Student: What surface does the binder cover on this bacterial carrier domain-containing protein? Here are the sequences.

Target: MKDSINGVTDLLFVRREPVQFMGNTAEQNMQRIVAYVQGASMIDPSQEIPLDRSLLEAGVFDSFGIVELITYIETEFDLAIPEEDLTREKMGSIRKMADYVSQKKAA

Starting antibody Fv: VH: QVQLKESGPGILQPSQTLSLTCSFSGFSPDLLVPIFSWIRQPSGKGLEWLAHIFDDDNKFYNPSLKSRLKISKDTSNNQVFLKITSVDTADTATYYCVQSPRDYWGQGTSVTVSS VL: DIVLTQSPGSLAVSLGQRATISCRASESVRKLKTDMLHWYQQKPGQPPKLLIYRASNRASGIPDRFSGSGSRTDFTLTINPVEADDVATYYCQQTSSYPITFGAGTKLEIK

Backbone model:
Amino acid sequence: MKDSINGVTDLLFVRREPVQFMGNTAEQNMQRIVAYVQGASMIDPSQEIPLDRSLLEAGVFDSFGIVELITYIETEFDLAIPEEDLTREKMGSIRKMADYVSQKKAA
Amino acid sequence: QVQLKESGPGILQPSQTLSLTCSFSGFSPDLLVPIFSWIRQPSGKGLEWLAHIFDDDNKFYNPSLKSRLKISKDTSNNQVFLKITSVDTADTATYYCVQSPRDYWGQGTSVTVSS
Amino acid sequence: DIVLTQSPGSLAVSLGQRATISCRASESVRKLKTDMLHWYQQKPGQPPKLLIYRASNRASGIPDRFSGSGSRTDFTLTINPVEADDVATYYCQQTSSYPITFGAGTKLEIK
Repeated sequence: MKDSINGVTDLLFVRREPVQFMGNTAEQNMQRIVAYVQGASMIDPSQEIPLDRSLLEAGVFDSFGIVELITYIETEFDLAIPEEDLTREKMGSIRKMADYVSQKKAA
Repeated sequence: QVQLKESGPGILQPSQTLSLTCSFSGFSPDLLVPIFSWIRQPSGKGLEWLAHIFDDDNKFYNPSLKSRLKISKDTSNNQVFLKITSVDTADTATYYCVQSPRDYWGQGTSVTVSS
Repeated sequence: DIVLTQSPGSLAVSLGQRATISCRASESVRKLKTDMLHWYQQKPGQPPKLLIYRASNRASGIPDRFSGSGSRTDFTLTINPVEADDVATYYCQQTSSYPITFGAGTKLEIK
């Protein structure tokens, strides 16, 4: 059974349920985003990557790193994110980014 | 709706320092990563990117002018600044302030470096 | 620096016809899998206005007679059909690497 990277914020991954593919589930999309953030972040590997906090405020990325993360998301998920969607409300955490991707792919 | 307005000296002499101010209003604080840029355009010519600044004070400069450029901001007063030291006539242009990602441009301010 | 070469420098097109504008980059503008090449329209006395971002995506409010295509180093802006309101100068821009650079522009006129 896999725990989420932060454990706390992904309690929806309760230990009893492996997520099988519904293709672009929010959990699958979130895991792909977390993997990118882990590989691209220069923070201490022992520090947790928050799923529900701003990566900028948490010190995981600076503002340029956030721009690069958005580019990764567009490429990885084959999306063209309209500029009006680049808001803290829609994209302000890894969970919000994953939910956004899942909503756009389900349409 | 964000509105950006540039202001500057209009005319200055060679060797002086050009100081530009971008004032913005109607700014939505909801932007994920607001970026403010300075771009210039000599009359009848193309566009040249000069610098940009991120909300977290991360700064990037055009290396062709880097030693003469300084970008800064005053978030409490909704202002972004650009200084260009040691100007000459090649610095004569319209200067634009731009906010990204939503691509808001000011109307531009004309600057002439008279010989 | 990535140099963007636009061609032609100017063109005159009859109303209702197709206009094709080229932008060629001195090196690939691809970042990951995305071409970081954008198109702007500038009408006299106005600031530039974004038309196309990331090679082929129309900005909000841009009519579908504007389209972008191409990849890596060779890009095209197509205006079809050309309308009177399209008299402007068109610029390509790359944001793949610093410094951010623009093409020299293409002036579109109506015959």

Tutor: A mostly helical face, where the target's hydrophobic F64, I66, V67, I70 and L86 lie among polar residues such as S63, E74, E83 and R88. Numbering is sequential along each chain; binder residues carry VH or VL. All structures and outcomes here are computed, and none is measured.

Student: Take the starting design as our template. What do VH F54W and D103N do?

Tutor: VH F54, in CDR-H2, rests on the target's S63 and F64, while VH D103 grazes E83. The modelled interface deteriorates, and no reliable pose emerges. Tryptophan may be too bulky, but either mutation could be responsible.

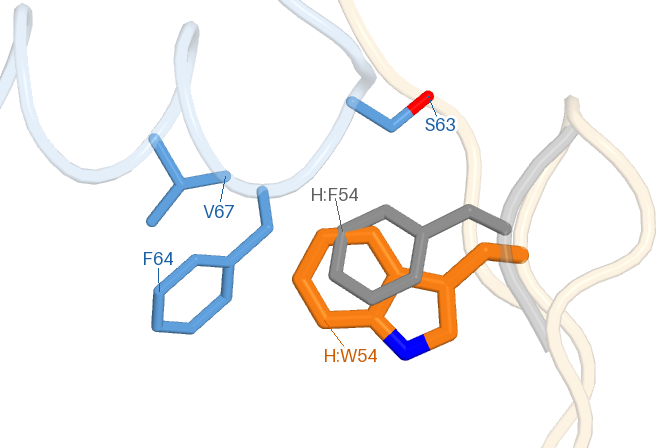
VH F54W near S63, F64 and V67, with the old side chain gray, the new one orange and target residues blue. Only one of the repeated predictions is pictured each time, with dashes for its possible hydrogen bonds; the description keeps to bonds found in a majority of the models.

Student: What about VH D55Q with VL N57W?

Tutor: VH D55 forms a salt bridge with R88; VL N57, in CDR-L2, has no stable contact. The modelled interface improves, making this mutant the template. Glutamine hydrogen-bonds to R88 and tryptophan lies against A80, perhaps keeping a polar link while burying more surface.

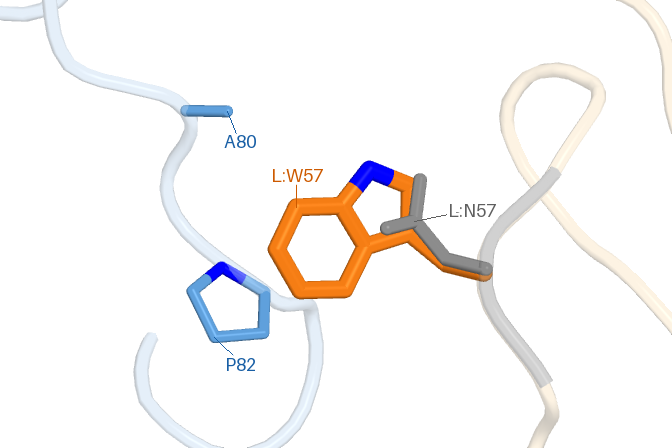
VL N57W near A80 and P82, with the old binder overlaid on the new pose.

Student: And VH V33P with F60Y?

Tutor: VH V33, in CDR-H1, touches S63 and I66, and VH F60 meets F64. The modelled interface deteriorates sharply, leaving no trustworthy pose. Proline might distort the loop, or the added hydroxyl may suit a hydrophobic contact poorly.

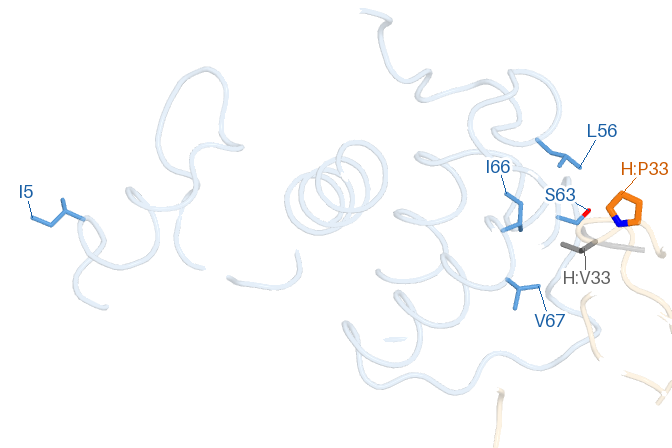
VH V33P near S63, I66 and V67.

Student: How does VH N58Y with VL M36Y fare?

Tutor: VH N58 hydrogen-bonds to S63; VL M36 has no regular partner. The modelled interface holds level, so the template stays. VH Y58 leans on F64, possibly offsetting the lost bond, and VL Y36 remains unengaged.

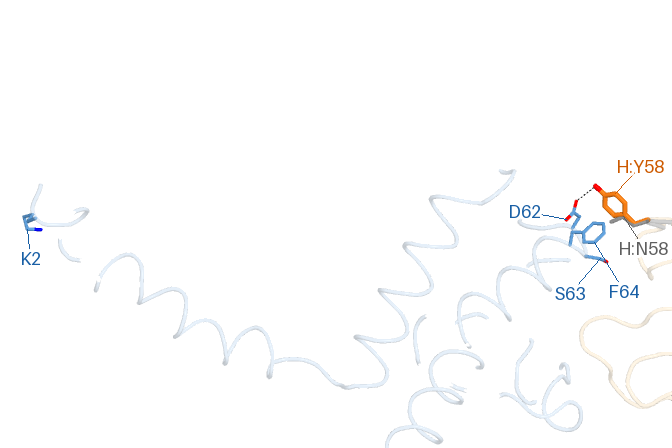
VH N58Y near D62, S63 and F64.

Student: Suppose we make VH D30Y and N58Q.

Tutor: VH D30 holds R88 through packing, a salt bridge and a backbone hydrogen bond; VH N58 bonds to S63. Here the modelled interface deteriorates. Tyrosine keeps only the backbone bond, and glutamine bonds to D62 instead. The weaker hold on R88 may contribute.

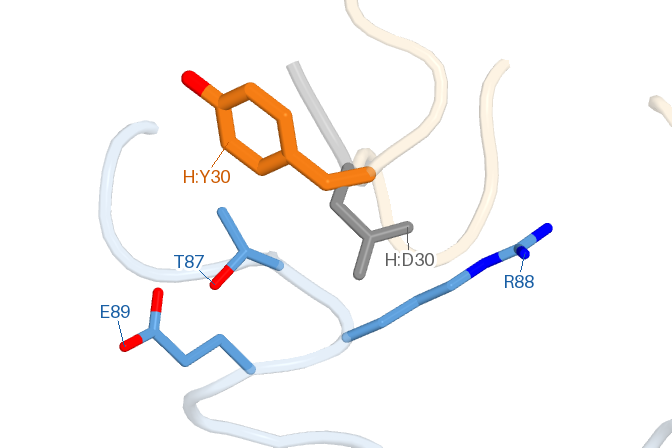
VH D30Y near T87, R88 and E89.

Student: What happens with VH F54T and VL T95R?

Tutor: VH F54 covers S63 and F64, whereas VL T95, in CDR-L3, makes no lasting contact. This pair makes the modelled interface deteriorate. The binder sits differently, with threonine disengaged and arginine against F64. The ring may have helped set the orientation.

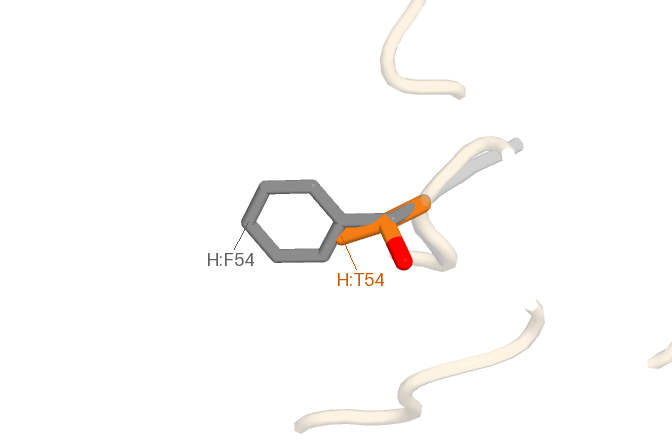
VH F54T, with the old binder overlaid on the new pose and no target residue close enough to draw.

Student: And VH D30I with L32I?

Tutor: Besides VH D30's hold on R88, VH L32 nestles among I66, I70, T87, R88 and M91, bonding backbone to backbone with L86. The modelled interface deteriorates severely, with no dependable pose. Isoleucine branches nearer the backbone than leucine and may misfit this pocket, though the aspartate is lost too.

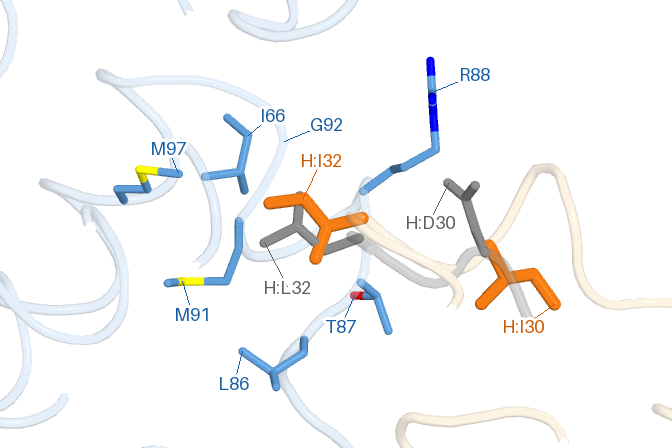
VH L32I and D30I near I66, L86, T87, R88 and M91.

Student: What of VH N58W with VL T95Y?

Tutor: VH N58 has its bond to S63, and VL T95 is free of the target. The modelled interface deteriorates. Tryptophan lies on D62 and F64, tyrosine finds no partner, and VL K33 leaves T75. Since VH 58 tolerated tyrosine, an aromatic ring alone hardly explains this.

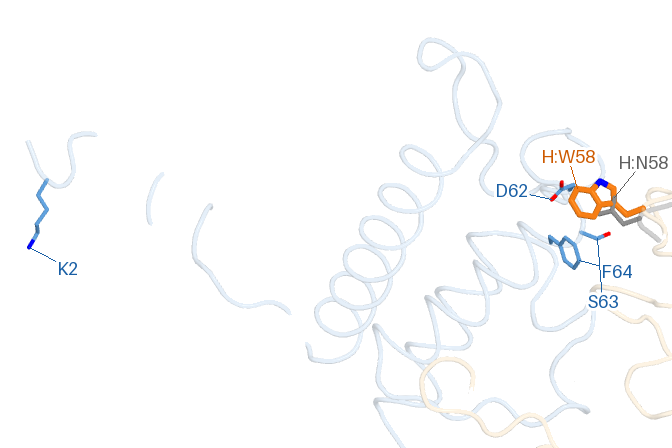
VH N58W near D62, S63 and F64.

Student: How about VL M36S and Y98Q?

Tutor: Neither old residue touches the target consistently in the template. The modelled interface is essentially unchanged, and the template stands. Both replacements also stay clear, suggesting these side chains contribute little, although a few contacts rearrange elsewhere.

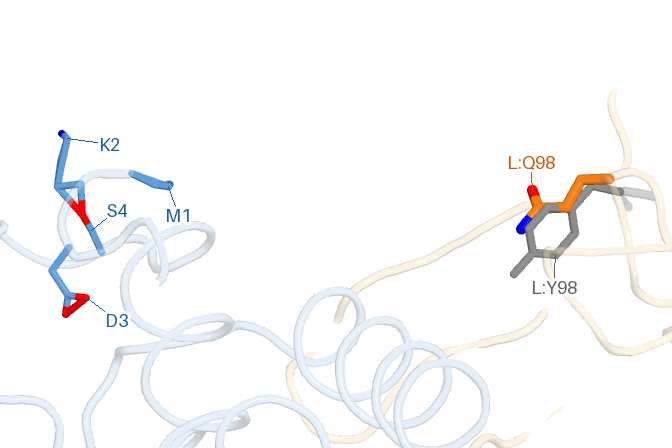
VL Y98Q near M1, K2, D3 and S4.

Student: What follows from VH L31Q with VL R54H?

Tutor: VH L31 brushes L86, T87 and R88. VL R54 salt-bridges E74 and hydrogen-bonds to the I81 backbone. With these mutations the modelled interface deteriorates. Glutamine remains marginal, histidine touches T71 instead, and VH R102 loses E84. Histidine probably lacks the reach and charge for arginine's links.

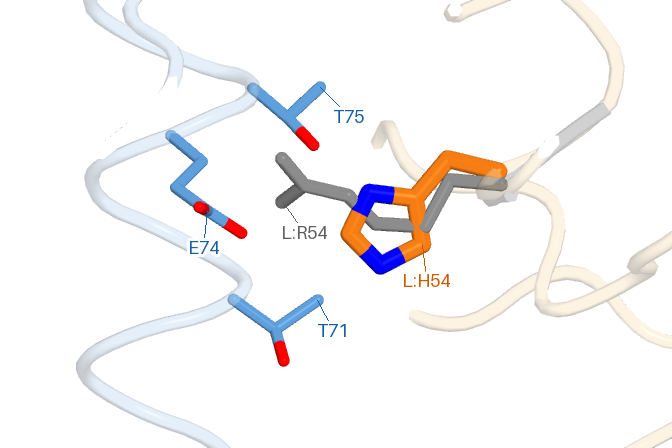
VL R54H near T71, E74 and T75, with the old binder overlaid on the new pose.

Student: And VH F54A with VL S97L?

Tutor: VH F54 spans S63 and F64; VL S97 has no steady partner. The modelled interface deteriorates as the pose shifts. Alanine retains only F64, leucine gains nothing, and contacts with E84 and T75 disappear despite gains around VH D30. A methyl group may fill too little space.

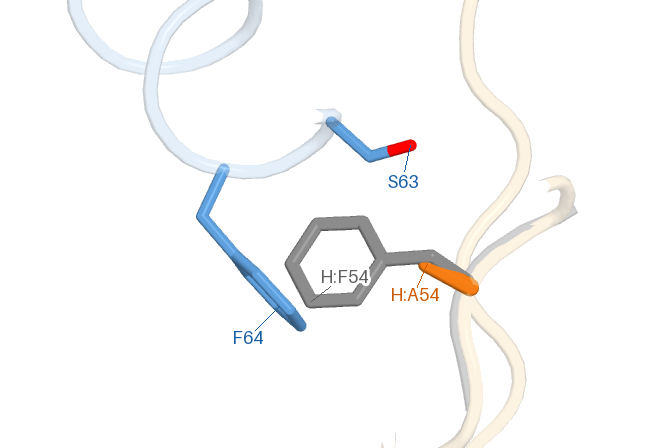
VH F54A near S63 and F64, with the old binder overlaid on the new pose.

Student: What does VH D30S with VL Y53G give?

Tutor: VH D30 pairs with R88, while framework residue VL Y53 rests on E83 and bonds to its backbone. The result is a modelled interface that deteriorates. Serine keeps just the backbone bond to R88, and glycine loses E83. Either loss, or glycine's flexibility, might matter.

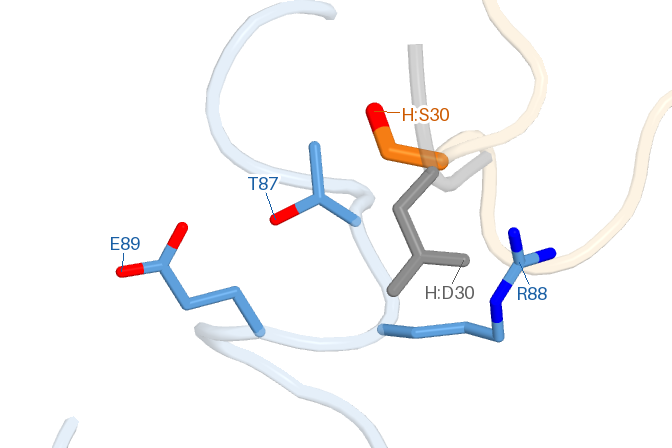
VH D30S near T87, R88 and E89.

Student: Suppose we combine VL M36F and W57N.

Tutor: VL M36 is unengaged, and VL W57 lies on A80. The modelled interface neither improves nor deteriorates appreciably, so we keep the template. Phenylalanine reaches T71 while asparagine only skims A80. One contact may replace the other, or the tryptophan may matter little.

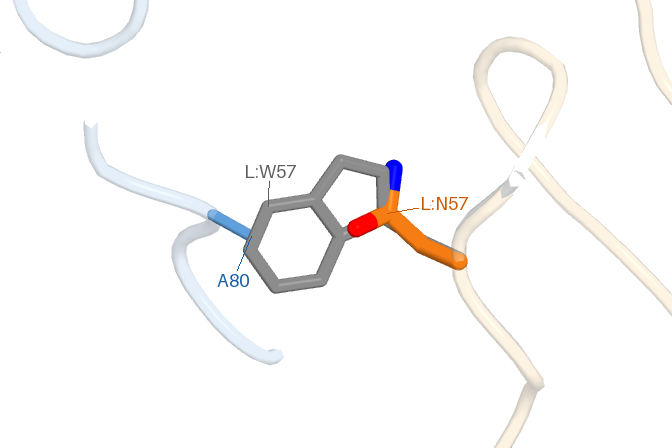
VL W57N near A80, with the old binder overlaid on the new pose.

Student: What about VH F54R and VL S97R?

Tutor: VH F54 sits against S63 and F64, with VL S97 out of contact. The modelled interface deteriorates greatly, and the binder's placement becomes uncertain. Burying a charge beside F64 could be costly, though neither arginine is tested alone.

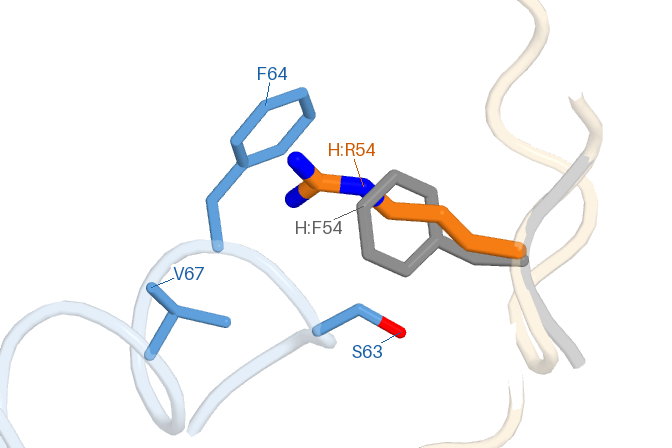
VH F54R near S63, F64 and V67.

Student: And VH L32K with VL W57Y?

Tutor: VH L32 fills the pocket by I66, I70 and M91; VL W57 touches A80. No credible pose emerges, and the modelled interface deteriorates drastically. Lysine in a hydrophobic pocket is the likelier cause, since VL 57 tolerated asparagine.

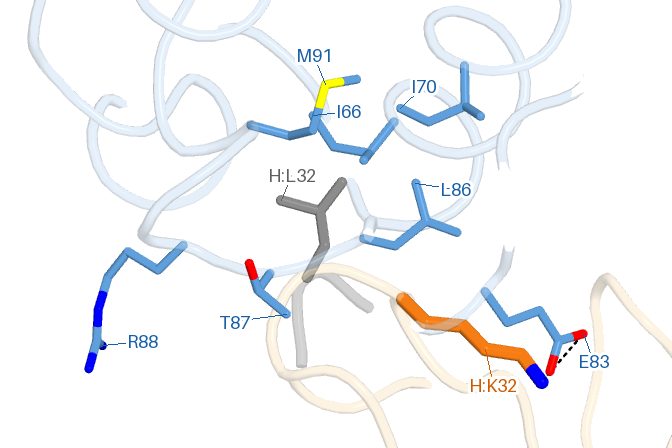
VH L32K near I66, I70, L86 and M91.

Student: How do VH F54L and VL Y98K fare?

Tutor: VH F54 contacts S63 and F64, and VL Y98 holds nothing consistently. The modelled interface deteriorates by a wide margin. Leucine keeps both partners and lysine grazes F64, but the pose shifts, dropping contacts with E84 and T75 while adding others. These changes don't explain so large a decline.

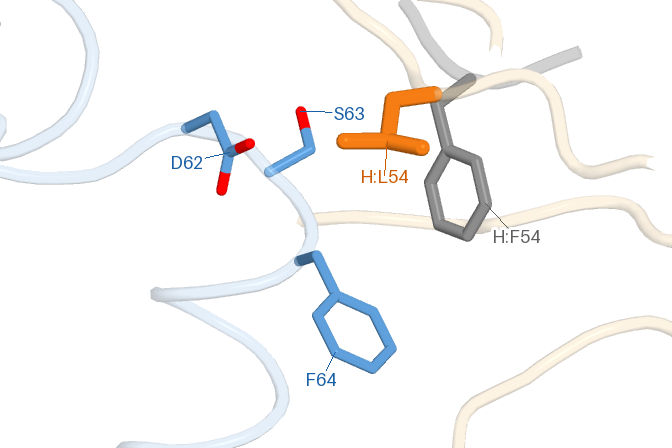
VH F54L near D62, S63 and F64.

Student: What about VH R102P with VL R30Q?

Tutor: VH R102, in CDR-H3, hydrogen-bonds with E83 and E84 and rests on E84; VL R30 has no stable contact. The modelled interface improves, and this becomes the template. Proline merely brushes E83, glutamine stays clear, and VH L32 gains L86 but loses R88, as does VH D30's salt bridge. The contacts don't explain the gain; proline might stiffen the loop.

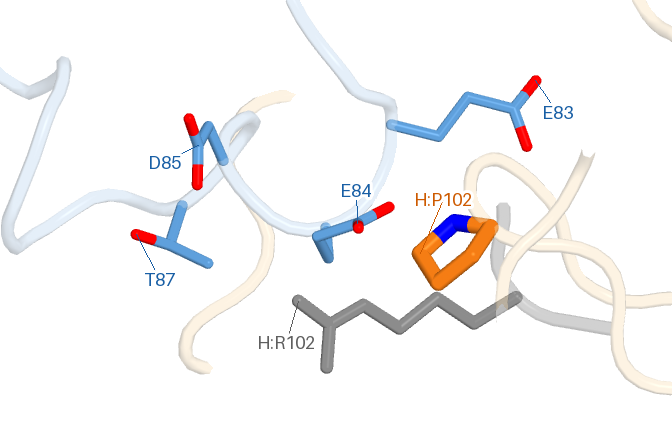
VH R102P near E83, E84, D85 and T87.

Student: And VH V33Y with VL Y53T?

Tutor: VH V33 touches S63, I66 and V67, and VL Y53 holds E83. Together they give a modelled interface that improves, so both are kept. Tyrosine spreads across V67, I70 and L86, plausibly covering more hydrophobic surface. Threonine releases E83, which gains a hydrogen bond with the VH D103 backbone.

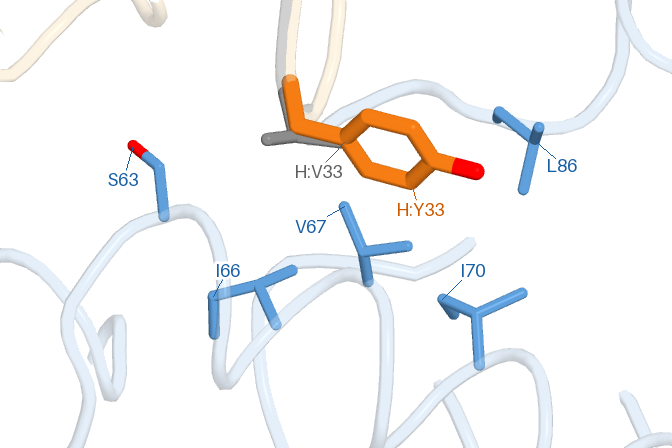
VH V33Y near I66, V67, I70 and L86.

Student: Which design is best overall?

Tutor: That last mutant, carrying VH V33Y, D55Q and R102P with VL R30Q, Y53T and N57W. Its modelled interface improves greatly on the start and is predicted with confidence.

Final design: VH: QVQLKESGPGILQPSQTLSLTCSFSGFSPDLLYPIFSWIRQPSGKGLEWLAHIFQDDNKFYNPSLKSRLKISKDTSNNQVFLKITSVDTADTATYYCVQSPPDYWGQGTSVTVSS VL: DIVLTQSPGSLAVSLGQRATISCRASESVQKLKTDMLHWYQQKPGQPPKLLITRASWRASGIPDRFSGSGSRTDFTLTINPVEADDVATYYCQQTSSYPITFGAGTKLEIK

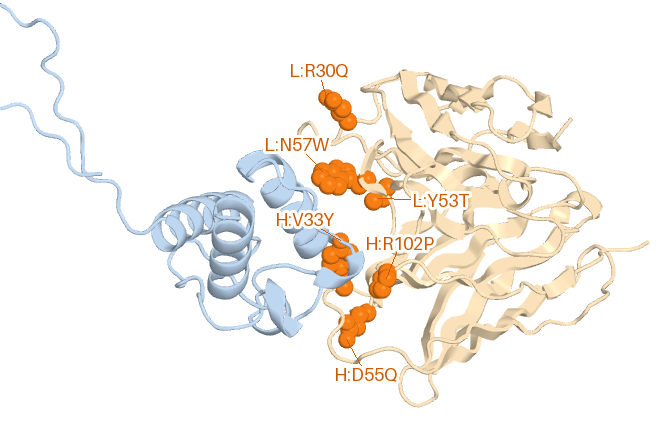
The final complex, with the target pale blue, the binder pale orange and side chains that differ from the start as orange spheres.

Student: So what does this target want?

Tutor: The predictions favor a hydrophobic core: leucine at VH 32 in the pocket by I66, I70 and M91, tyrosine at VH 33 over V67 and L86, and phenylalanines at VH 54 and 60 against F64. Around it they favor polar partners: VH D30 and Q55 for R88, VH D56 for S63, and VL R54 for E74. Proline suits VH 102, and VL 36 tolerates varied side chains. Mutations came in pairs, so individual credit remains uncertain, but the predictions argue against replacing VH D30, L32 or F54, especially with a charge in the core, and against proline at VH 33 or histidine at VL 54.